Researcher: The target is an FeS cluster biogenesis domain-containing protein from an unclassified Chloroflexota bacterium. Where does our 63-residue minibinder sit on it?

Target: MTISIDNKTETLVTITDEALEQLKQILSEEEGTNLALRIFVQGSRAAMTLDDTEREGDVVMDFDGMRVLVDDESAPYLAGAVISYQNTLMERGFVIENANLPQSGGGCCGGSCGCGGH

Starting binder: SIRLRPFKLEGGVPFFATYDDDDWPEFALDVFRNLYERAKSPKTKRRIAKARRDFKRYIAENQ

Modelled complex:
């Protein structure tokens, strides 16, 4: 249950330089002094928002002074994940890649069955 | 891979969420509810409540 692996910075996820810059810019524009990035992941769905409150069981990470909070239910989905930023003419946003994440809509074999189940 | 898109919520906190199917609004609302119920600070509760309200308005305007 405890995440104690030694990655580069003792962190659950890896954030690319471009993604980190974008996130730090966003936090700097907000009025607040202890804002952190909170990430939720359940299955193939994810959300990120700002939070200034740590909860019991949260995984807390630091990326160049930016705190990242991951709920204990989300942490297994994010273990070893890479967060990157896409800035293309058609899409702008963050992408989370992890071998453990389900790819709904990507595979034809299990997509229909999986969608109906949960 | 999971793709998260930014949603501009007026007067609220930045919010990024999966945008790929019909039930993503329900997922986002559950996230806001969970955050609100677990938040300890009145300041944080107000931020979450505002973000939830702005998100509901965004959904209504995009239906």
């Amino acid at each position: 249950m405890t995440i104690s692996i030694d990655n580069k910075t003792e962190t659950l996820v890896t954030i690319t330089d471009e993604a980190l810059e974008q996130l730090k810019q966003i936090l700097s524009e907000e009025e607040g002094t202890n804002l952190a990035l909170r990430i939720f992941v359940q299955g193939s769905r994810a959300a990120m928002t700002l939070d200034d409150t740590e909860r019991e069981g949260d995984v807390v990470m630091d990326f160049d002074g930016m705190r990242v909070l991951v709920d204990d239910e989300s942490a297994p989905y994010l273990a070893g994940a890479v967060i990157s930023y896409q800035n293309t003419l058609m899409e702008r946003g963050f992408v989370i890649e992890n071998a453990n994440l389900p790819q709904s809509g990507g595979g034809c074999c299990g997509g229909s069955c999986g969608c109906g189940g949960h | 891979s999971i793709r998260l898109r930014p949603f501009k919520l007026e007067g609220g906190v930045p919010f990024f969420a999966t945008y790929d199917d019909d039930d993503w609004p329900e997922f986002a609302l559950d996230v806001f509810r969970n955050l609100y119920e677990r938040a300890k600070s009145p300041k944080t509760k107000r931020r979450i409540a505002k973000a939830r309200r702005d998100f509901k308005r965004y959904i209504a305007e995009n239906q």

Modeller: Mainly along the target's strands. The binder's N-terminal loop makes backbone hydrogen bonds with target Phe94 and Ile96, its second strand pairs with target Met48, and its first helix covers target Phe40 and Ala47. All structures and outcomes here come from computed predictions, not measurements.

Researcher: Does changing binder phenylalanine 15 to tyrosine and phenylalanine 16 to serine hurt binding?

Modeller: Yes, it hurts predicted binding. On the second strand, Phe15 rests on target Ala47, and Phe16 on target Ile26, Met48 and Phe94. The mutant cannot be placed reliably. Small, polar serine probably suits that greasy patch poorly, though tyrosine may contribute.

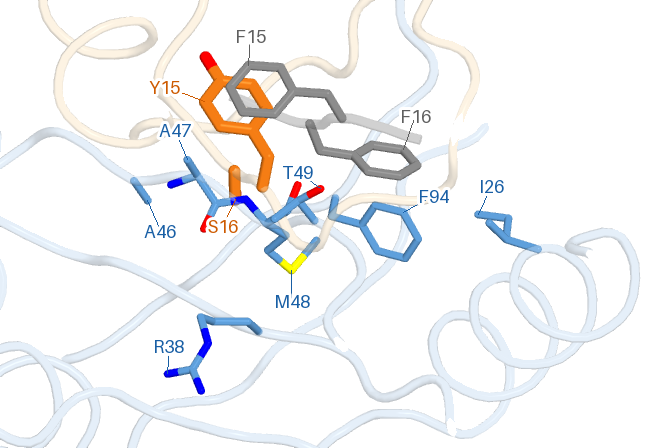
Phenylalanine 15 to tyrosine and phenylalanine 16 to serine, overlaid on the earlier pose, with old side chains gray, new ones orange and target residues, including Ile26, Ala47 and Phe94, blue. Only one of the repeated predictions is pictured each time, with dashes for its possible hydrogen bonds; the text counts only contacts that most of the models share.

Researcher: Tell me if phenylalanine 27 to isoleucine with valine 31 to isoleucine compromises binding.

Modeller: Yes, modelled binding is compromised. In the first helix, Phe27 covers target Arg45, Ala46 and Ala47, while Val31 meets target Phe40 and Ala47. No dependable pose emerges, so losing the ring's broad surface is only a possible cause.

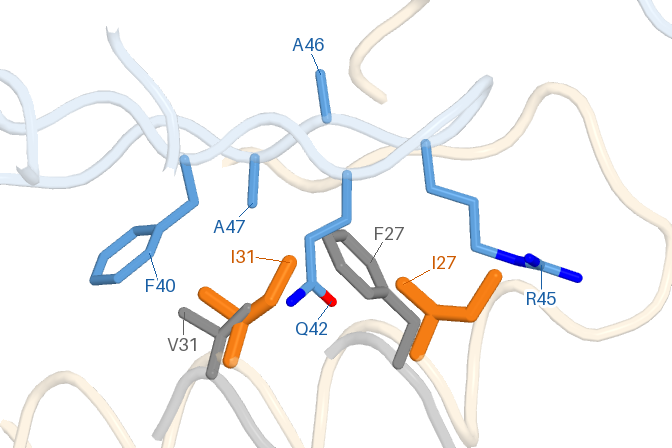
Phenylalanine 27 and valine 31 to isoleucine, overlaid on the earlier pose beside target Phe40, Arg45 and Ala47.

Researcher: Would you expect arginine 3 to phenylalanine with valine 13 to methionine to loosen the hold?

Modeller: No, I expect it to tighten. Loop residue 3 trades a salt bridge with target Glu91 for packing across target Gln86, Glu91, Arg92 and Gly93. On the second strand, the longer Met13 reaches target Thr49, which valine only grazed. Either could help, and both carry forward.

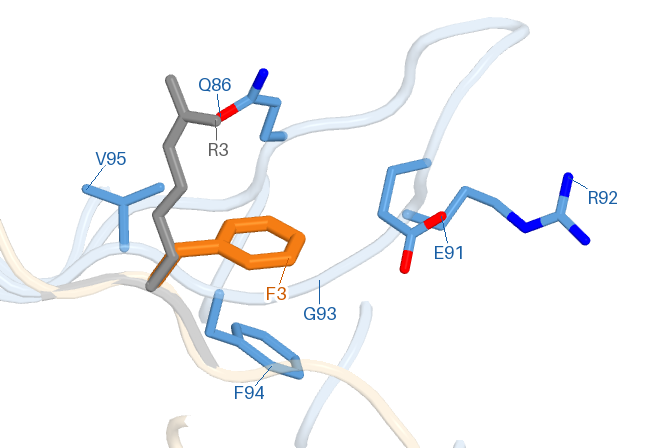
Arginine 3 to phenylalanine, near target Gln86, Glu91, Arg92 and Gly93.

Researcher: On that background, does isoleucine 2 to proline with threonine 18 to alanine hurt?

Modeller: Yes, predicted binding suffers badly, and the pose is uncertain. Both are loop residues: Ile2 touches target Ser44 and Leu101, while Thr18 hydrogen-bonds to target Ala46 through backbone and side chain. Alanine lacks that hydroxyl, which may matter.

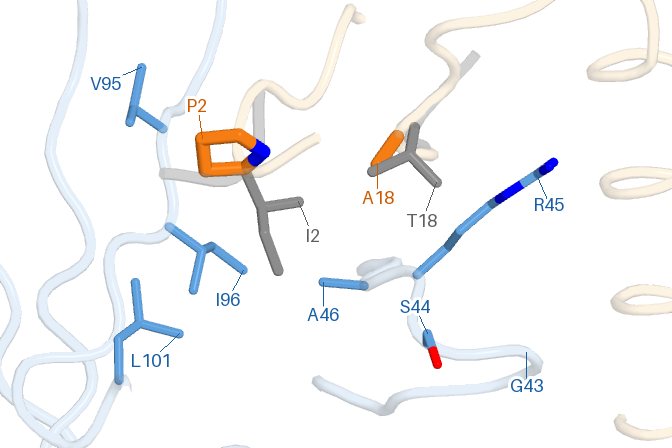
Isoleucine 2 to proline and threonine 18 to alanine, near target Ser44, Ala46 and Ile96.

Researcher: Tell me if isoleucine 2 to proline with proline 14 to isoleucine compromises binding.

Modeller: Yes, computed binding weakens. Pro2 keeps the backbone bond to target Ile96. On the second strand, however, Ile14 loses proline's packing against target Ile26, Glu30 and Leu50 and its backbone bond to target Thr49. The binder also shifts, perhaps because that support is gone.

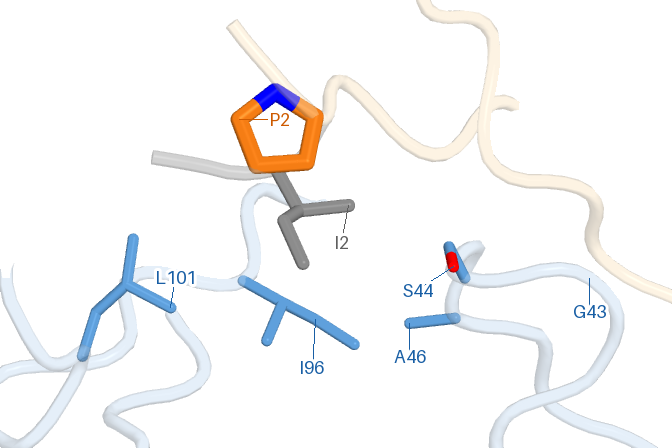
Isoleucine 2 to proline, near target Ser44, Ile96 and Leu101.

Researcher: Would leucine 4 to asparagine with aspartate 23 to glutamate loosen the hold?

Modeller: Yes, the predicted hold loosens greatly. Leu4 nestles against target Ala46, Ala47, Met48 and Ile96, whereas polar asparagine finds no lasting contact. In a later loop, Glu23 touches target Arg45 without aspartate's salt bridge. Binder Phe3 loses much of its packing too.

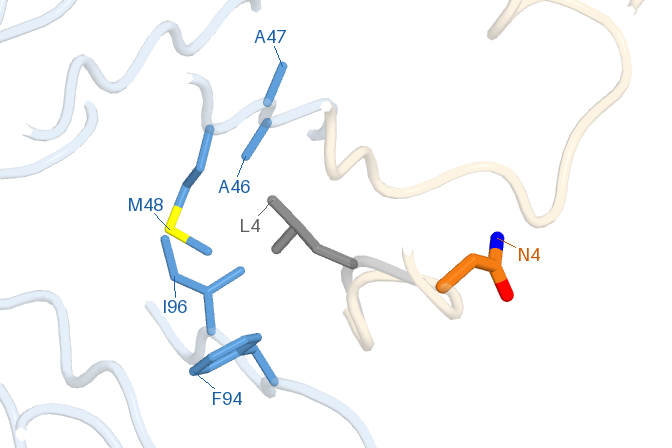
Leucine 4 to asparagine, near target Met48, Phe94 and Ile96.

Researcher: Does phenylalanine 3 to glycine with threonine 44 to valine hurt?

Modeller: Yes, it hurts modelled binding. Glycine has no side chain to replace the ring lying across target Glu91 to Gly93. Residue 44, in the second helix, only brushes target Asp52 either way, so the missing ring is the likelier cause.

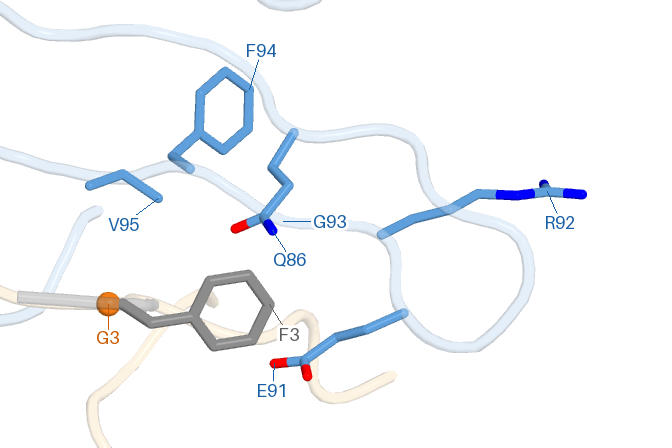
Phenylalanine 3 to glycine, near target Glu91, Arg92 and Gly93.

Researcher: Tell me if threonine 18 to asparagine with arginine 38 to glutamate compromises binding.

Modeller: Yes, predicted binding is compromised. Asn18 still hydrogen-bonds to the target backbone but loses threonine's packing against target Arg45 and Ala46. In the first helix, Glu38 removes a positive charge beside target Arg55, yet forms no salt bridge. Lost packing may outweigh that relief.

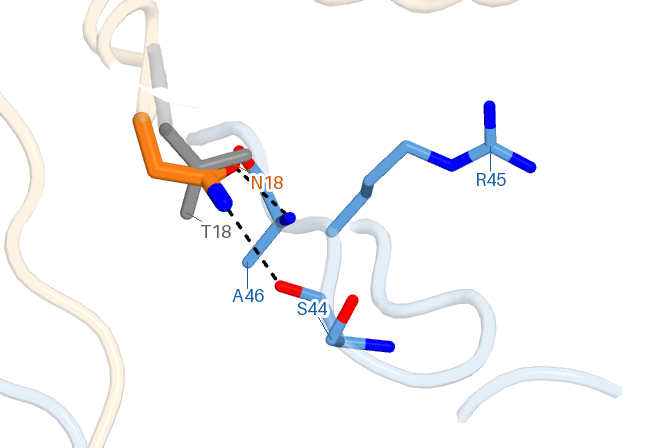
Threonine 18 to asparagine, near target Ser44, Arg45 and Ala46.

Researcher: Would you expect alanine 17 to glycine with asparagine 34 to serine to loosen the hold?

Modeller: Yes, it loosens in the prediction. On the second strand, Gly17 lacks the methyl that met target Ala47. In the first helix, Ser34 seems too short to keep asparagine's packing against target Phe40 and hydrogen bond to target Arg55.

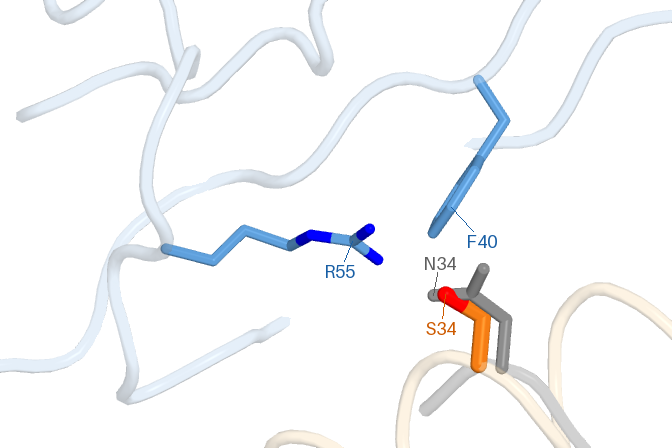
Asparagine 34 to serine, near target Phe40 and Arg55.

Researcher: Does combining serine 1 to glutamine, phenylalanine 27 to leucine and arginine 47 to lysine hurt?

Modeller: Yes, computed binding falls sharply. Terminal Gln1 adds contact with target Val95, and Lys47 in the second helix preserves a salt bridge to target Glu30. But Leu27 loses target Ala46, while binder Val31 and Asn34 also shed contacts, suggesting that the ring helps seat the first helix.

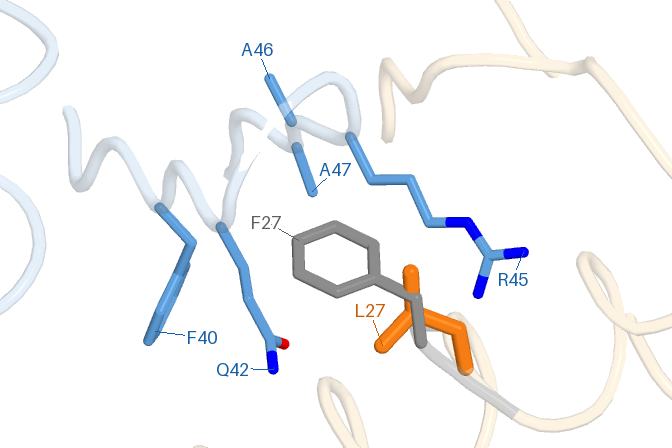
Phenylalanine 27 to leucine, near target Phe40, Arg45 and Ala46.

Researcher: Tell me if threonine 18 to isoleucine, phenylalanine 27 to leucine and alanine 39 to leucine compromise binding.

Modeller: Yes, severely, in the prediction, with no trustworthy pose. Loop residue Ala39 only skims target Thr53. The other substitutions remove a hydroxyl and a ring that both engage target Ala46, making them plausible causes.

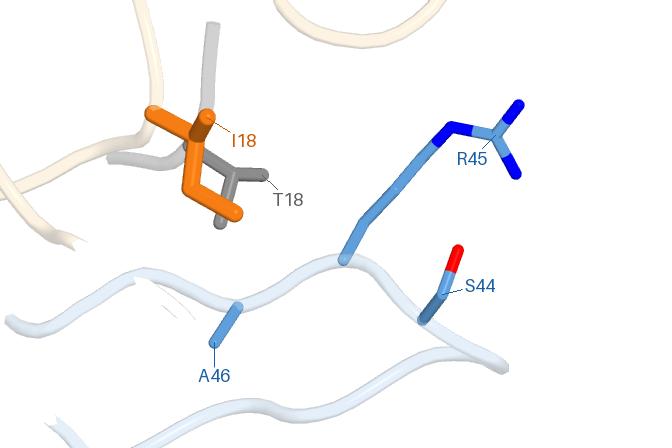
Threonine 18 to isoleucine, near target Ser44, Arg45 and Ala46.

Researcher: Would leucine 4 to valine with leucine 35 to lysine loosen the hold?

Modeller: Yes, the modelled hold is far looser, and the binder's placement is unclear. Valine may fall short of the hydrophobic patch around target Met48 and Ile96. Lysine puts a charge where Leu35, in the first helix, covered target Phe40 and Thr49.

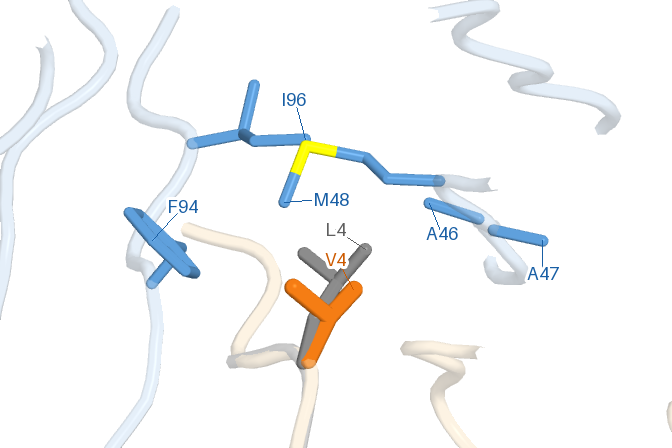
Leucine 4 to valine, near target Met48, Phe94 and Ile96.

Researcher: Does arginine 38 to histidine with aspartate 54 to serine hurt?

Modeller: No, it helps predicted binding. His38 still lies against target Arg55, but a hydrogen bond replaces the pairing of like charges, plausibly because histidine is mostly neutral. Residue 54, in the second helix, has no stable target contact before or after, though it could act indirectly. Both substitutions join the best design so far.

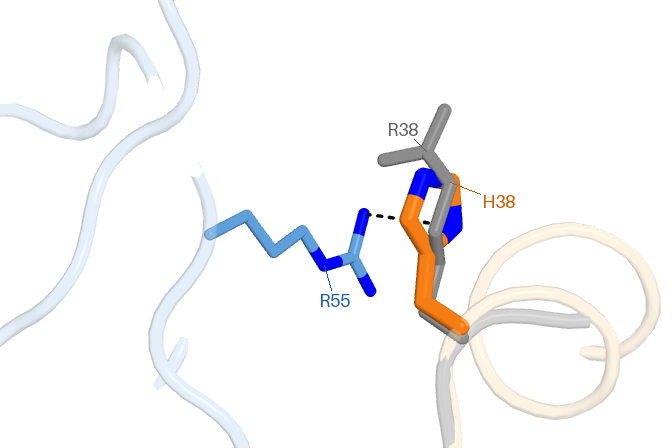
Arginine 38 to histidine, beside target Arg55.

Researcher: Tell me if phenylalanine 16 to alanine with arginine 47 to glutamate compromises binding.

Modeller: Yes, computed binding is heavily compromised. Ala16 keeps the backbone bond to target Met48 but no longer reaches target Ile26 and Phe94, and binder Asp21 loses its salt bridge to target Arg45. Binder Arg47 was only grazing target Glu31, so I suspect the lost ring, although reversing a charge near that glutamate could contribute.

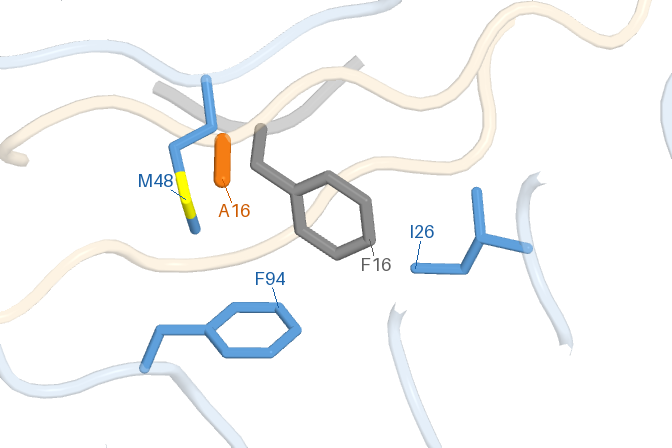
Phenylalanine 16 to alanine, near target Ile26, Met48 and Phe94.

Researcher: Would you expect serine 1 to threonine with proline 6 to lysine to loosen the hold?

Modeller: Yes, I expect it to loosen. Thr1 only brushes target Glu97, where serine packed. Residue 6, on the first strand, stays at the fringe near target Arg92. These small contact changes don't clearly explain the result.

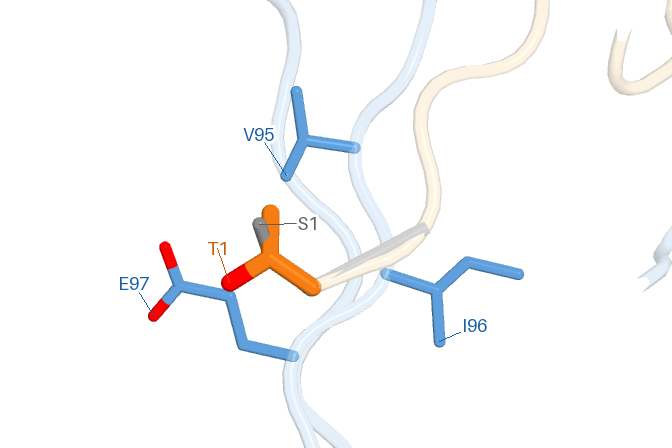
Serine 1 to threonine, near target Val95, Ile96 and Glu97.

Researcher: Does combining isoleucine 2 to proline, proline 14 to tyrosine and alanine 17 to valine hurt?

Modeller: No, it helps modelled binding, and all three are kept. Pro2 leaves target Ser44 to lie along target Val95, Ile96 and Glu97. Tyr14 retains contact with target Ile26, Glu30 and Thr49 and adds a hydrogen bond to target Glu29. Val17 meets target Ala47, as alanine did. Pro2 also appeared in mutants predicted to bind less well, so the accompanying substitutions seem to matter, but none earns sole credit.

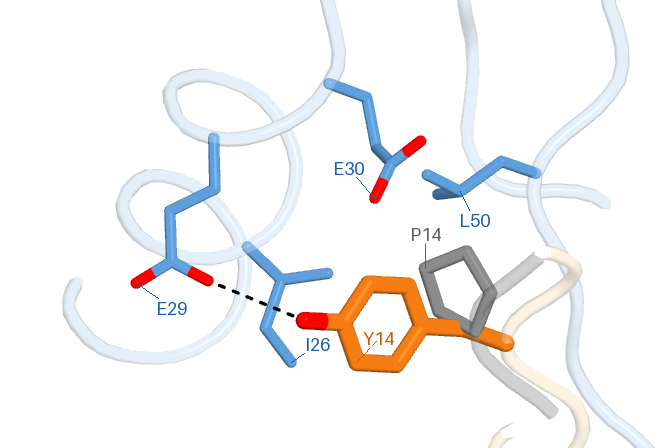
Proline 14 to tyrosine, near target Ile26, Glu29, Glu30 and Leu50.

Researcher: Which design is best overall?

Modeller: That one, predicted to bind far better than the start. It carries Pro2, Phe3, Met13, Tyr14, Val17, His38 and Ser54.

Final binder: SPFLRPFKLEGGMYFFVTYDDDDWPEFALDVFRNLYEHAKSPKTKRRIAKARRSFKRYIAENQ

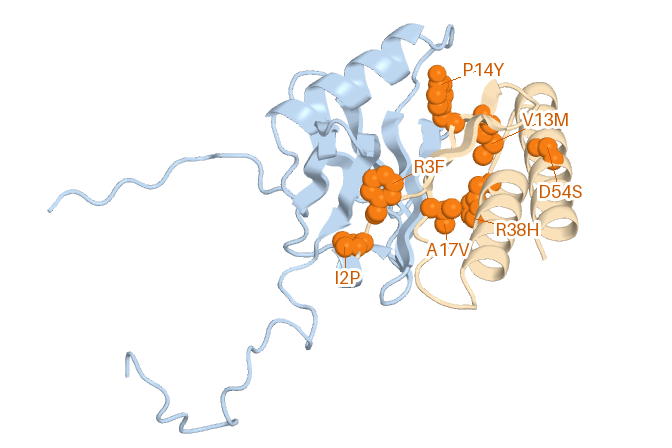
The final complex, with the target pale blue, the binder pale orange and side chains that differ from the start as orange spheres.

Researcher: What does this target want from a binder?

Modeller: The predictions favor backbone pairing with target Ala46, Met48, Phe94 and Ile96, supported by hydrophobic side chains: binder Leu4 and Phe16 around target Met48, Phe27 over target Arg45 to Ala47, and Leu35 against target Phe40. At the edges, they favor aromatic rings at binder positions 3 and 14, with Tyr14 also offering a hydrogen bond.

Among polar binder residues, they favor Thr18, which both packs and hydrogen-bonds, Asp21 and Asp23 beside target Arg45, and Asn34 and His38 as neutral partners for target Arg55. Because substitutions came in groups, each preference is an inference. Still, the predictions argue against shrinking the hydrophobic anchors, making them polar or charged, and crowding target Arg55 with another positive charge.